# Antibody design review: a peptidylprolyl isomerase target

Target sequence: MGVTKTTHQEGSGAQPTAGQTVTIEYTGYLKDTSKPDNKGKQFDSSVGKSDFVVQIGVGKVIQGWDEGVTQMKVGEKATLDITADYGYGARGFPGAIPPNSDLIFDVHLKNVK

Starting antibody Fv: VH: QVQLQESGPGLVAPSQSLSITCTVSGFSYMFEVDNWVRQPPGKGLEWLGMIGNSGRVTYNSALKSRLSISKDNSKSQVFLKMNSLHTDDTARYYCARQEEGVRHYWGQGTTVTVSS VL: DIVLTQSPASLSASVGETVTITCRASGNIDSNLAWYQQKQGKSPQLLVYYASNLADGVPSRFSGSGSGTQYSLKINSLQPDDFGSYYCQHASIDTRTFGGGTKLEIK

Folding the sequences together gives this model.
Amino acid sequence: MGVTKTTHQEGSGAQPTAGQTVTIEYTGYLKDTSKPDNKGKQFDSSVGKSDFVVQIGVGKVIQGWDEGVTQMKVGEKATLDITADYGYGARGFPGAIPPNSDLIFDVHLKNVK
Amino acid sequence: QVQLQESGPGLVAPSQSLSITCTVSGFSYMFEVDNWVRQPPGKGLEWLGMIGNSGRVTYNSALKSRLSISKDNSKSQVFLKMNSLHTDDTARYYCARQEEGVRHYWGQGTTVTVSS
Amino acid sequence: DIVLTQSPASLSASVGETVTITCRASGNIDSNLAWYQQKQGKSPQLLVYYASNLADGVPSRFSGSGSGTQYSLKINSLQPDDFGSYYCQHASIDTRTFGGGTKLEIK
Repeated sequence: MGVTKTTHQEGSGAQPTAGQTVTIEYTGYLKDTSKPDNKGKQFDSSVGKSDFVVQIGVGKVIQGWDEGVTQMKVGEKATLDITADYGYGARGFPGAIPPNSDLIFDVHLKNVK
Repeated sequence: QVQLQESGPGLVAPSQSLSITCTVSGFSYMFEVDNWVRQPPGKGLEWLGMIGNSGRVTYNSALKSRLSISKDNSKSQVFLKMNSLHTDDTARYYCARQEEGVRHYWGQGTTVTVSS
Repeated sequence: DIVLTQSPASLSASVGETVTITCRASGNIDSNLAWYQQKQGKSPQLLVYYASNLADGVPSRFSGSGSGTQYSLKINSLQPDDFGSYYCQHASIDTRTFGGGTKLEIK
């Protein structure tokens, strides 16, 4: 419940703890069980752009990321399957994420400081 | 509480370029979208473009050839540049941030007058 | 691109009256419509998102409705503080678009 991580490539580096700064490449999708890998419409991606740098585990990102990314190790590539209440909830993100949307993120944890 | 403040040149000559900086205080590293919106005197709101947390930029199609939006997350700043100014570009220019789905913050705006 | 046609462009009303402002989209926008209030000399403030949800702190005398291409903002029992301009806005992942605005003035 909340977030489920599926690892595609194991990491060998550090595992982030709350308060550390992570560097992440990601692609986010609306979850759609009628589509391959449950990946519906893509709403955001850092691929081909600057990596996302953020303090993790402290409520600066959605709860599914705070809990999912802190289970990863540097070098890991994983998919995070996030329920709406661990995402943007009943309010959504107008223009991008409808109310009560479950989310799928592909995540590559590149660094922890 | 997130606050946005625009800083711009005030008066600019036609054919020159406009540069405006939006400084965000109380910044959160949550997913966000930052918008530029302008309002000519006595007229309605016109969306200019936006930049997402990942750096993805989209523009008003009618103005795209003259606009550039960028950001520097380390300084909590978003930038608007507009080239080839005309007197019709006289307006109050706003930055606005959407965070956590429904949190919307607007700066107070900065007035830019394009005049010889 | 979606075009929003807002009507009326201006409206005079008395305190205590009920008014309705409409916003028509050039195509289906799936309730991805917001309403903003802008008082003279001030920045816009969000009133309604996703067609009918009130933003935090917005009085219940405001209500939004509609679907597809037709949307409305209703203001019951107008208060002096409600006079100003109102804008509908459509948002997608690629663009934002404002309606032309409605100026609500005291009669």

The site on this peptidylprolyl isomerase includes an aromatic pocket lined by Tyr26, Phe52, Trp65, Tyr88 and Phe105, with Asp44, Lys49 and Lys60 nearby, and a loop running from Arg91 to Pro99. Antibody residues are labelled VH or VL and numbered sequentially along each chain; unlabelled residues are the target's.

Every structure and outcome here is a prediction, and nothing was measured. Each mutant is built from and compared with the reference, the best design so far.

## 1. VH Ser54 to Arg and VH Gln98 to Phe

This mutant is predicted to bind far worse. In the reference, VH Ser54 (CDR-H2) hydrogen-bonds to Asp44 and the Ser45 backbone, while VH Gln98 (CDR-H3) rests against Phe93 and hydrogen-bonds to the Pro94 backbone. The mutant cannot be placed reliably, and either swap could be responsible.

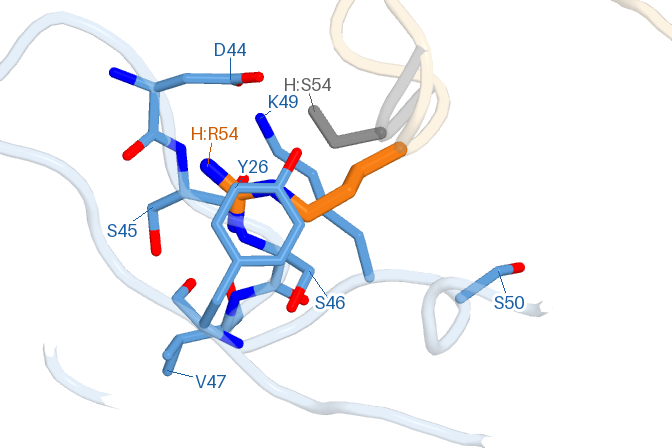
VH Ser54 to Arg near Asp44, Ser45 and Lys49, overlaid on the reference pose, with the old side chain gray, the new one orange and target residues blue. Only one of the repeated predictions is pictured each time, with dashes for its possible hydrogen bonds; a bond that most other predictions lack is treated as absent in the text.

## 2. VH Gly55 to Gln and VL Ile93 to Ser

Together these swaps are predicted to bind worse. VH Gly55 only grazes Lys49, whereas VL Ile93 (CDR-L3) lies against Ala96 and shares a backbone hydrogen bond with Gly95. Serine offers less nonpolar surface, but the mutant's pose is uncertain and the two effects cannot be separated.

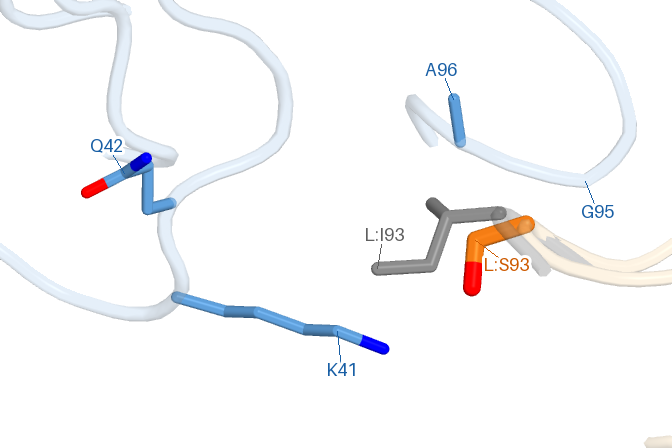
VL Ile93 to Ser, with Gly95 and Ala96.

## 3. VL Ile93 to Val

Valine alone is also predicted to bind worse, again without a dependable pose. It keeps the hydrophobic, branched character and is just one carbon smaller, which suggests that isoleucine's reach toward Ala96 matters.

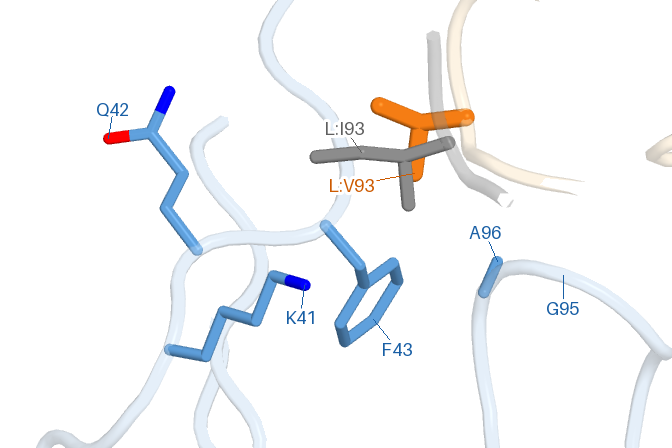
VL Ile93 to Val, with Phe43, Gly95 and Ala96.

## 4. VH Gln98 to Leu and VH Gly101 to Asn

The pair is predicted to bind far worse. Leucine lacks the amide that can hydrogen-bond to the Pro94 backbone, and asparagine adds a side chain where VH Gly101 skims Tyr88 and Gly92 through Pro94. No trustworthy pose emerges, so the cause remains open.

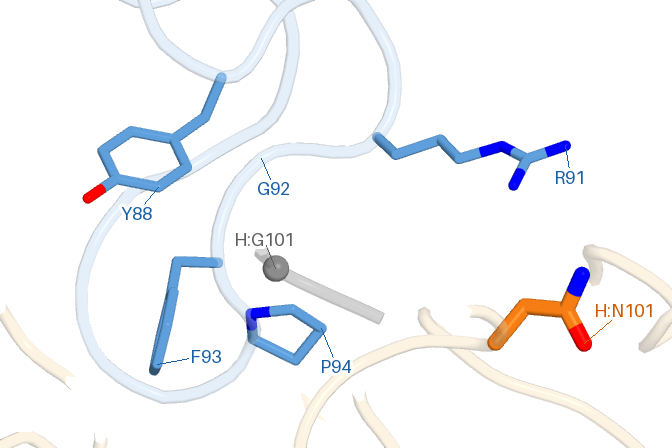
VH Gly101 to Asn, overlaid on the reference pose near Tyr88, Gly92, Phe93 and Pro94.

## 5. VH Gly52 to Trp

With tryptophan, the antibody is predicted to bind better, and this mutant becomes the reference. The CDR-H2 glycine has no lasting target contact, whereas the indole settles against Phe93. Covering that aromatic ring probably explains the gain.

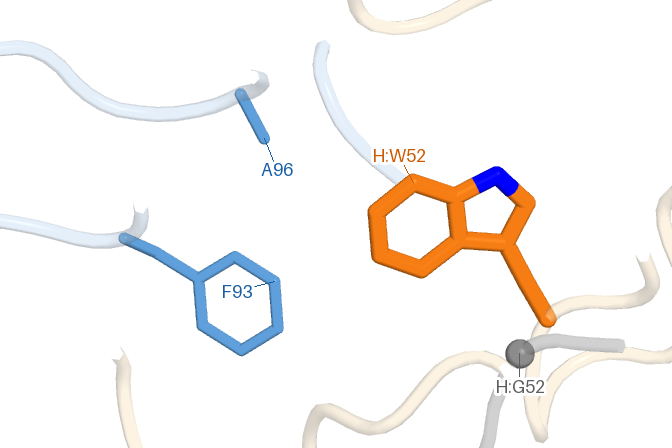
VH Gly52 to Trp, with Phe93 and Ala96.

## 6. VL Arg96 to Tyr

This swap is predicted to bind far worse. The CDR-L3 arginine only brushes Pro94, and tyrosine makes no steady contact. So small a change at the interface does not explain the loss; the arginine may support the antibody's own loops.

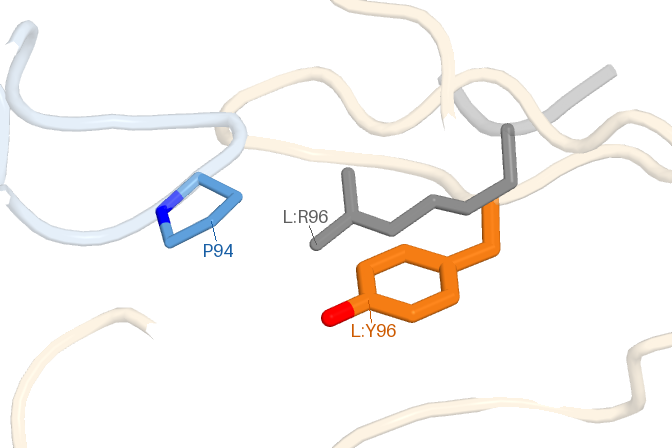
VL Arg96 to Tyr, with Pro94.

## 7. VL Tyr49 to Asp

Aspartate at this framework position is predicted to bind worse. Both side chains touch Pro94, but in the mutant VH Val102 loses its contact with that proline. A small, charged group probably suits this nonpolar patch less well than a ring.

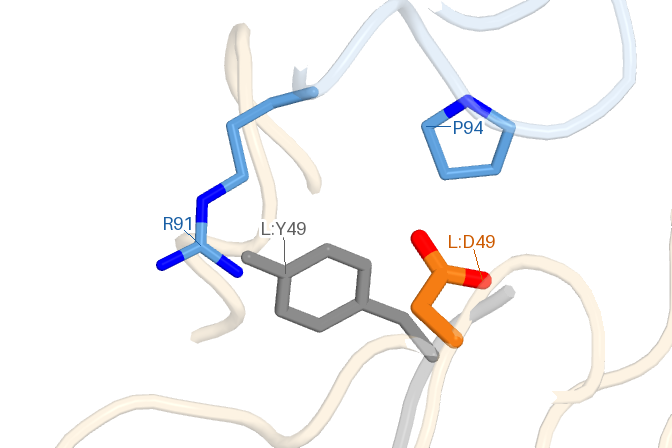
VL Tyr49 to Asp, with Arg91 and Pro94.

## 8. VH Gln98 to Phe

On its own, this swap is predicted to bind far worse and leaves no reliable pose. Phenylalanine could in principle stack with Phe93, but its side chain cannot hydrogen-bond to the Pro94 backbone. Losing that bond is a plausible cost in mutants 1 and 4 too.

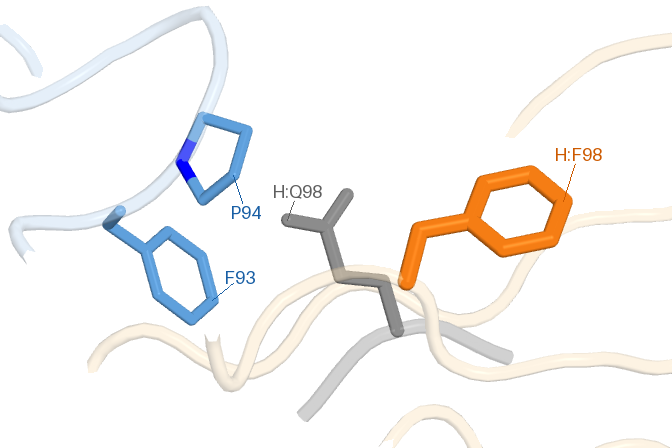
VH Gln98 to Phe, with Phe93 and Pro94.

## 9. VH Met30 to Leu and VL Asp30 to Gly

Predicted binding is about the same, so neither swap is kept. VH Met30 (CDR-H1), which started beside Lys60 and Val61, now sits in the pocket against Tyr26, Phe52, Val61, Trp65 and Phe105. Leucine, similarly sized and hydrophobic, meets the same partners. VL position 30 stays clear of the target with either residue.

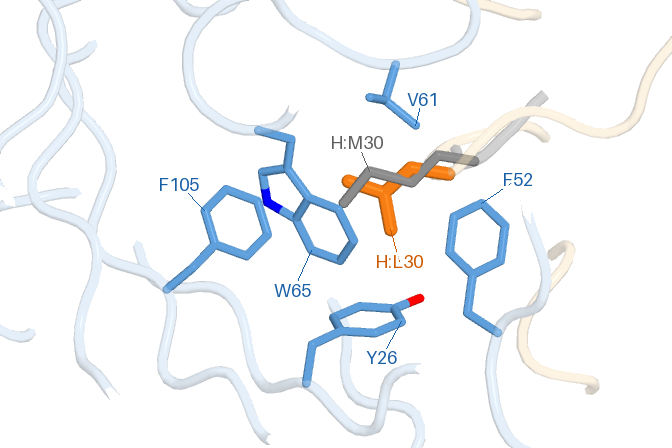
VH Met30 to Leu, with Tyr26, Phe52, Val61, Trp65 and Phe105.

## 10. VH Phe31 to Leu

The leucine mutant is predicted to bind better and takes over as the reference. It keeps phenylalanine's contacts with Phe43, Asp44, Tyr88, Phe93 and Ile97, giving up Ala96. No new partner explains the gain, though a smaller hydrophobic group may fit more easily among these rings.

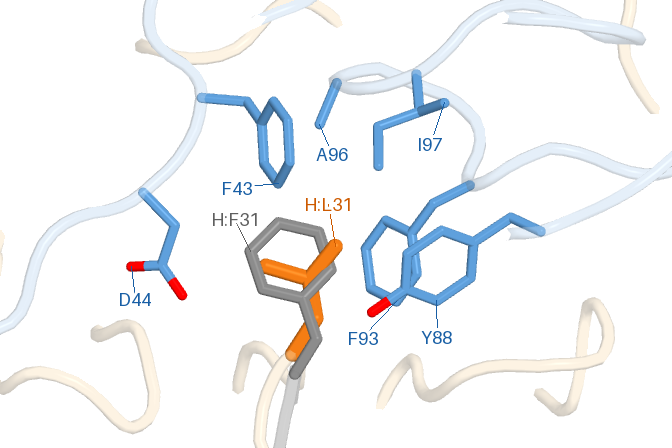
VH Phe31 to Leu, with Phe43, Tyr88, Phe93 and Ile97.

## 11. VH Met30 to Leu and VL Asn32 to Asp

This combination is predicted to bind better, and both swaps carry forward. VH Leu30 trades Val61 for Tyr26 while keeping Phe52, Trp65 and Phe105. In CDR-L1, VL Asn32 hardly reaches Gly95, but aspartate accepts a hydrogen bond from its backbone and leans on Pro94. Mutant 9 hints that aspartate contributes more, although neither swap is tested alone.

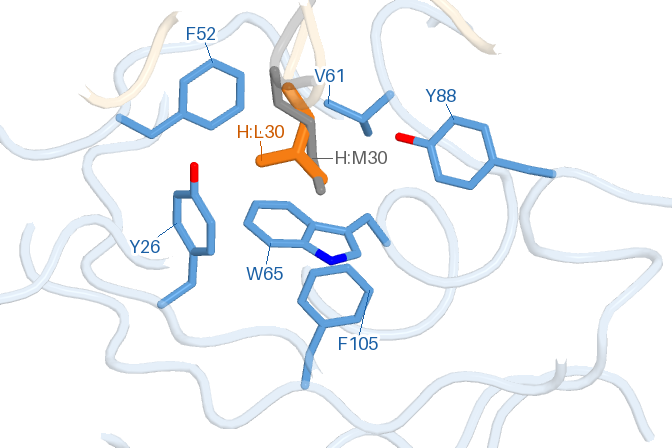
VH Met30 to Leu, with Tyr26, Phe52, Trp65 and Phe105.

## 12. VH Leu31 to Arg and VH Glu100 to Tyr

Here the antibody is predicted to bind far worse. Arginine retains only Tyr88 from leucine's partners, and VH Leu30 loses Phe105 while gaining a backbone hydrogen bond with Lys60. VH position 100 makes only glancing contact either way. A charge in the largely hydrophobic cleft is the likelier cause, though it is not isolated.

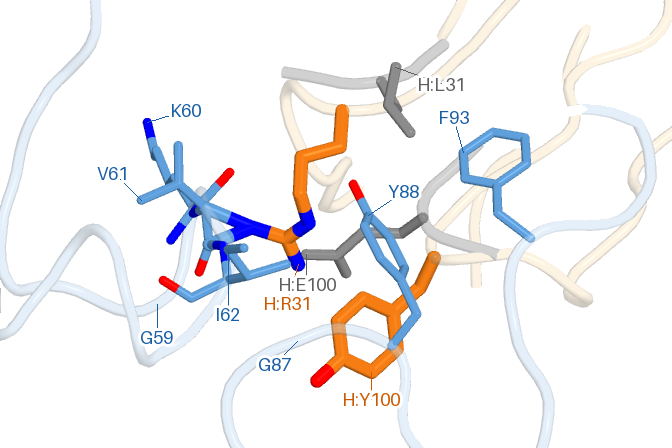
VH Leu31 to Arg and VH Glu100 to Tyr, with Lys60, Val61, Tyr88 and Phe93.

## 13. VH Glu32 to Met and VL Tyr50 to Trp

The double mutant is predicted to bind better and becomes the reference. VH position 32 just grazes Phe93 before and after. In CDR-L2, tryptophan keeps tyrosine's contacts with Pro94, Pro98 and Pro99, lies against Ile97, and shifts the hydrogen bond from the Ile97 backbone to that of Arg91. VL Tyr49 loses Pro94. A broad indole suits a proline-rich surface, but removing the glutamate's charge could also help.

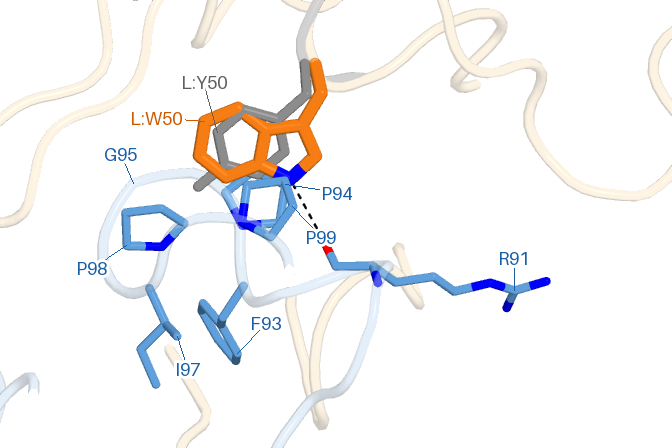
VL Tyr50 to Trp, with Arg91, Pro94, Ile97, Pro98 and Pro99.

## 14. VL Asp56 to Asn

The swap leaves predicted binding essentially unchanged and is not kept. The CDR-L2 aspartate forms a salt bridge with Arg91, while asparagine has no stable contact. The bridge apparently contributes little, perhaps because water competes for both charges.

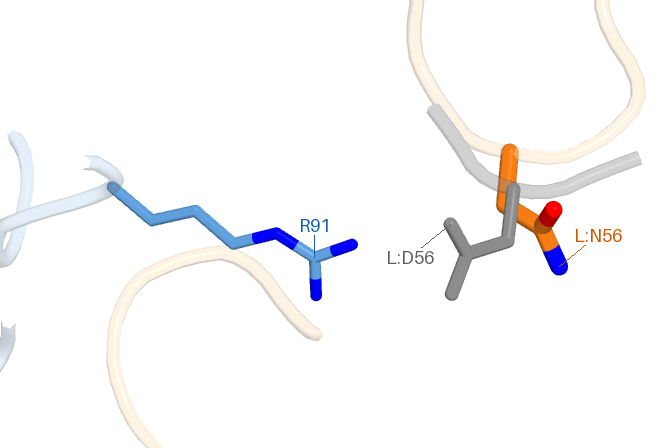
VL Asp56 to Asn, with Arg91.

## 15. VH Gly101 to Arg

Arginine is predicted to bind about as well as glycine, so the reference stands. Light contacts with Tyr88 and the loop give way to a hydrogen bond from this residue's backbone to Arg91, and VL Tyr49 regains Pro94. The position evidently tolerates a long side chain, which points toward the VH Gln98 swap in mutant 4.

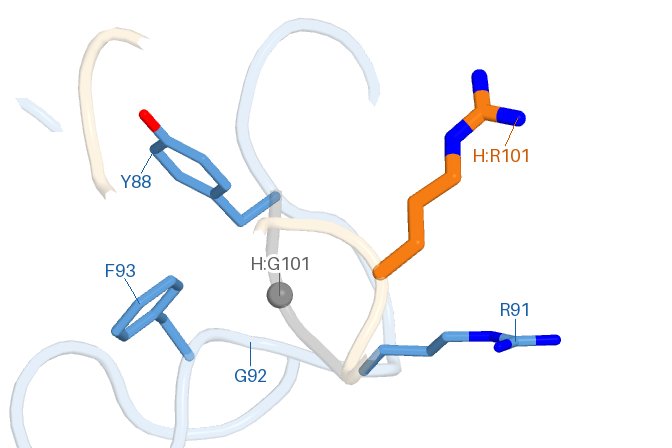
VH Gly101 to Arg, with Tyr88, Arg91, Gly92 and Phe93.

## 16. VH Phe27 to Leu and VH Ser54 to Tyr

These swaps are predicted to bind worse. VH Leu27 preserves the contact with Lys60. VH Tyr54 reaches Tyr26 and Phe52 but gives up serine's hydrogen bond to Asp44. That bond may be worth more than the aromatic contacts, although the leucine could share the cost.

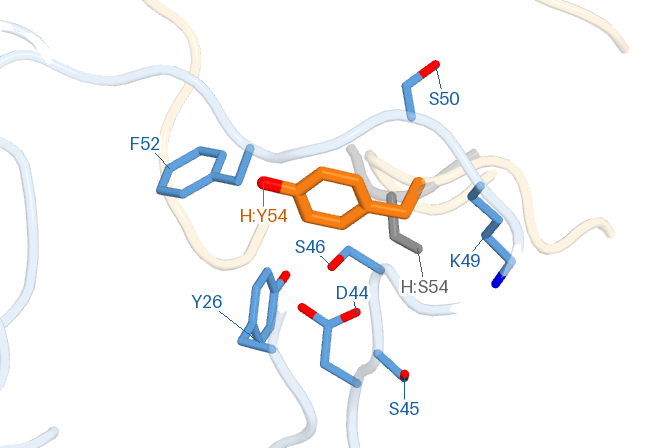
VH Ser54 to Tyr, with Tyr26, Asp44 and Phe52.

## The final design and what the target favors

Mutant 13 is the best design overall, with a confidently modelled interface, and is predicted to bind far better than the start. It carries VH Leu30, Leu31, Met32 and Trp52, plus VL Asp32 and Trp50.

Final sequence: VH: QVQLQESGPGLVAPSQSLSITCTVSGFSYLLMVDNWVRQPPGKGLEWLGMIWNSGRVTYNSALKSRLSISKDNSKSQVFLKMNSLHTDDTARYYCARQEEGVRHYWGQGTTVTVSS VL: DIVLTQSPASLSASVGETVTITCRASGNIDSDLAWYQQKQGKSPQLLVYWASNLADGVPSRFSGSGSGTQYSLKINSLQPDDFGSYYCQHASIDTRTFGGGTKLEIK

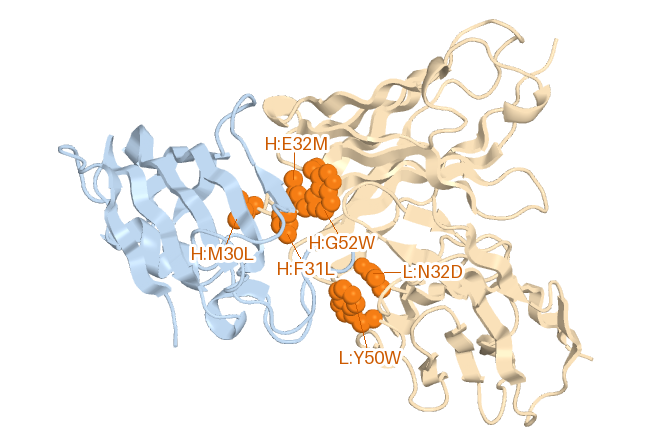
The final complex, with the target pale blue, the antibody pale orange and the changed side chains as orange spheres.

The predictions favor hydrophobic side chains in the pocket: leucine or methionine at VH 30, and leucine over phenylalanine at VH 31. Along the Arg91 to Pro99 loop, they favor VH Trp52 against Phe93, VL Tyr49 beside Arg91, and the full length of VL Ile93 at Ala96. VL Trp50 over the prolines and VL Asp32 at the Gly95 backbone fit this picture, though each arrives with another swap.

Among polar contacts, the predictions most clearly favor VH Gln98 bonding to the Pro94 backbone and, less certainly, a small hydroxyl at VH 54 for Asp44. VL 56 and VH 101 tolerate the swaps tried. The changes to avoid are hydrophobic replacements for VH Gln98, tyrosine for VL Arg96, aspartate at VL 49 and shorter residues at VL 93, and probably also a charge at VH 31 or bulk at VH 54.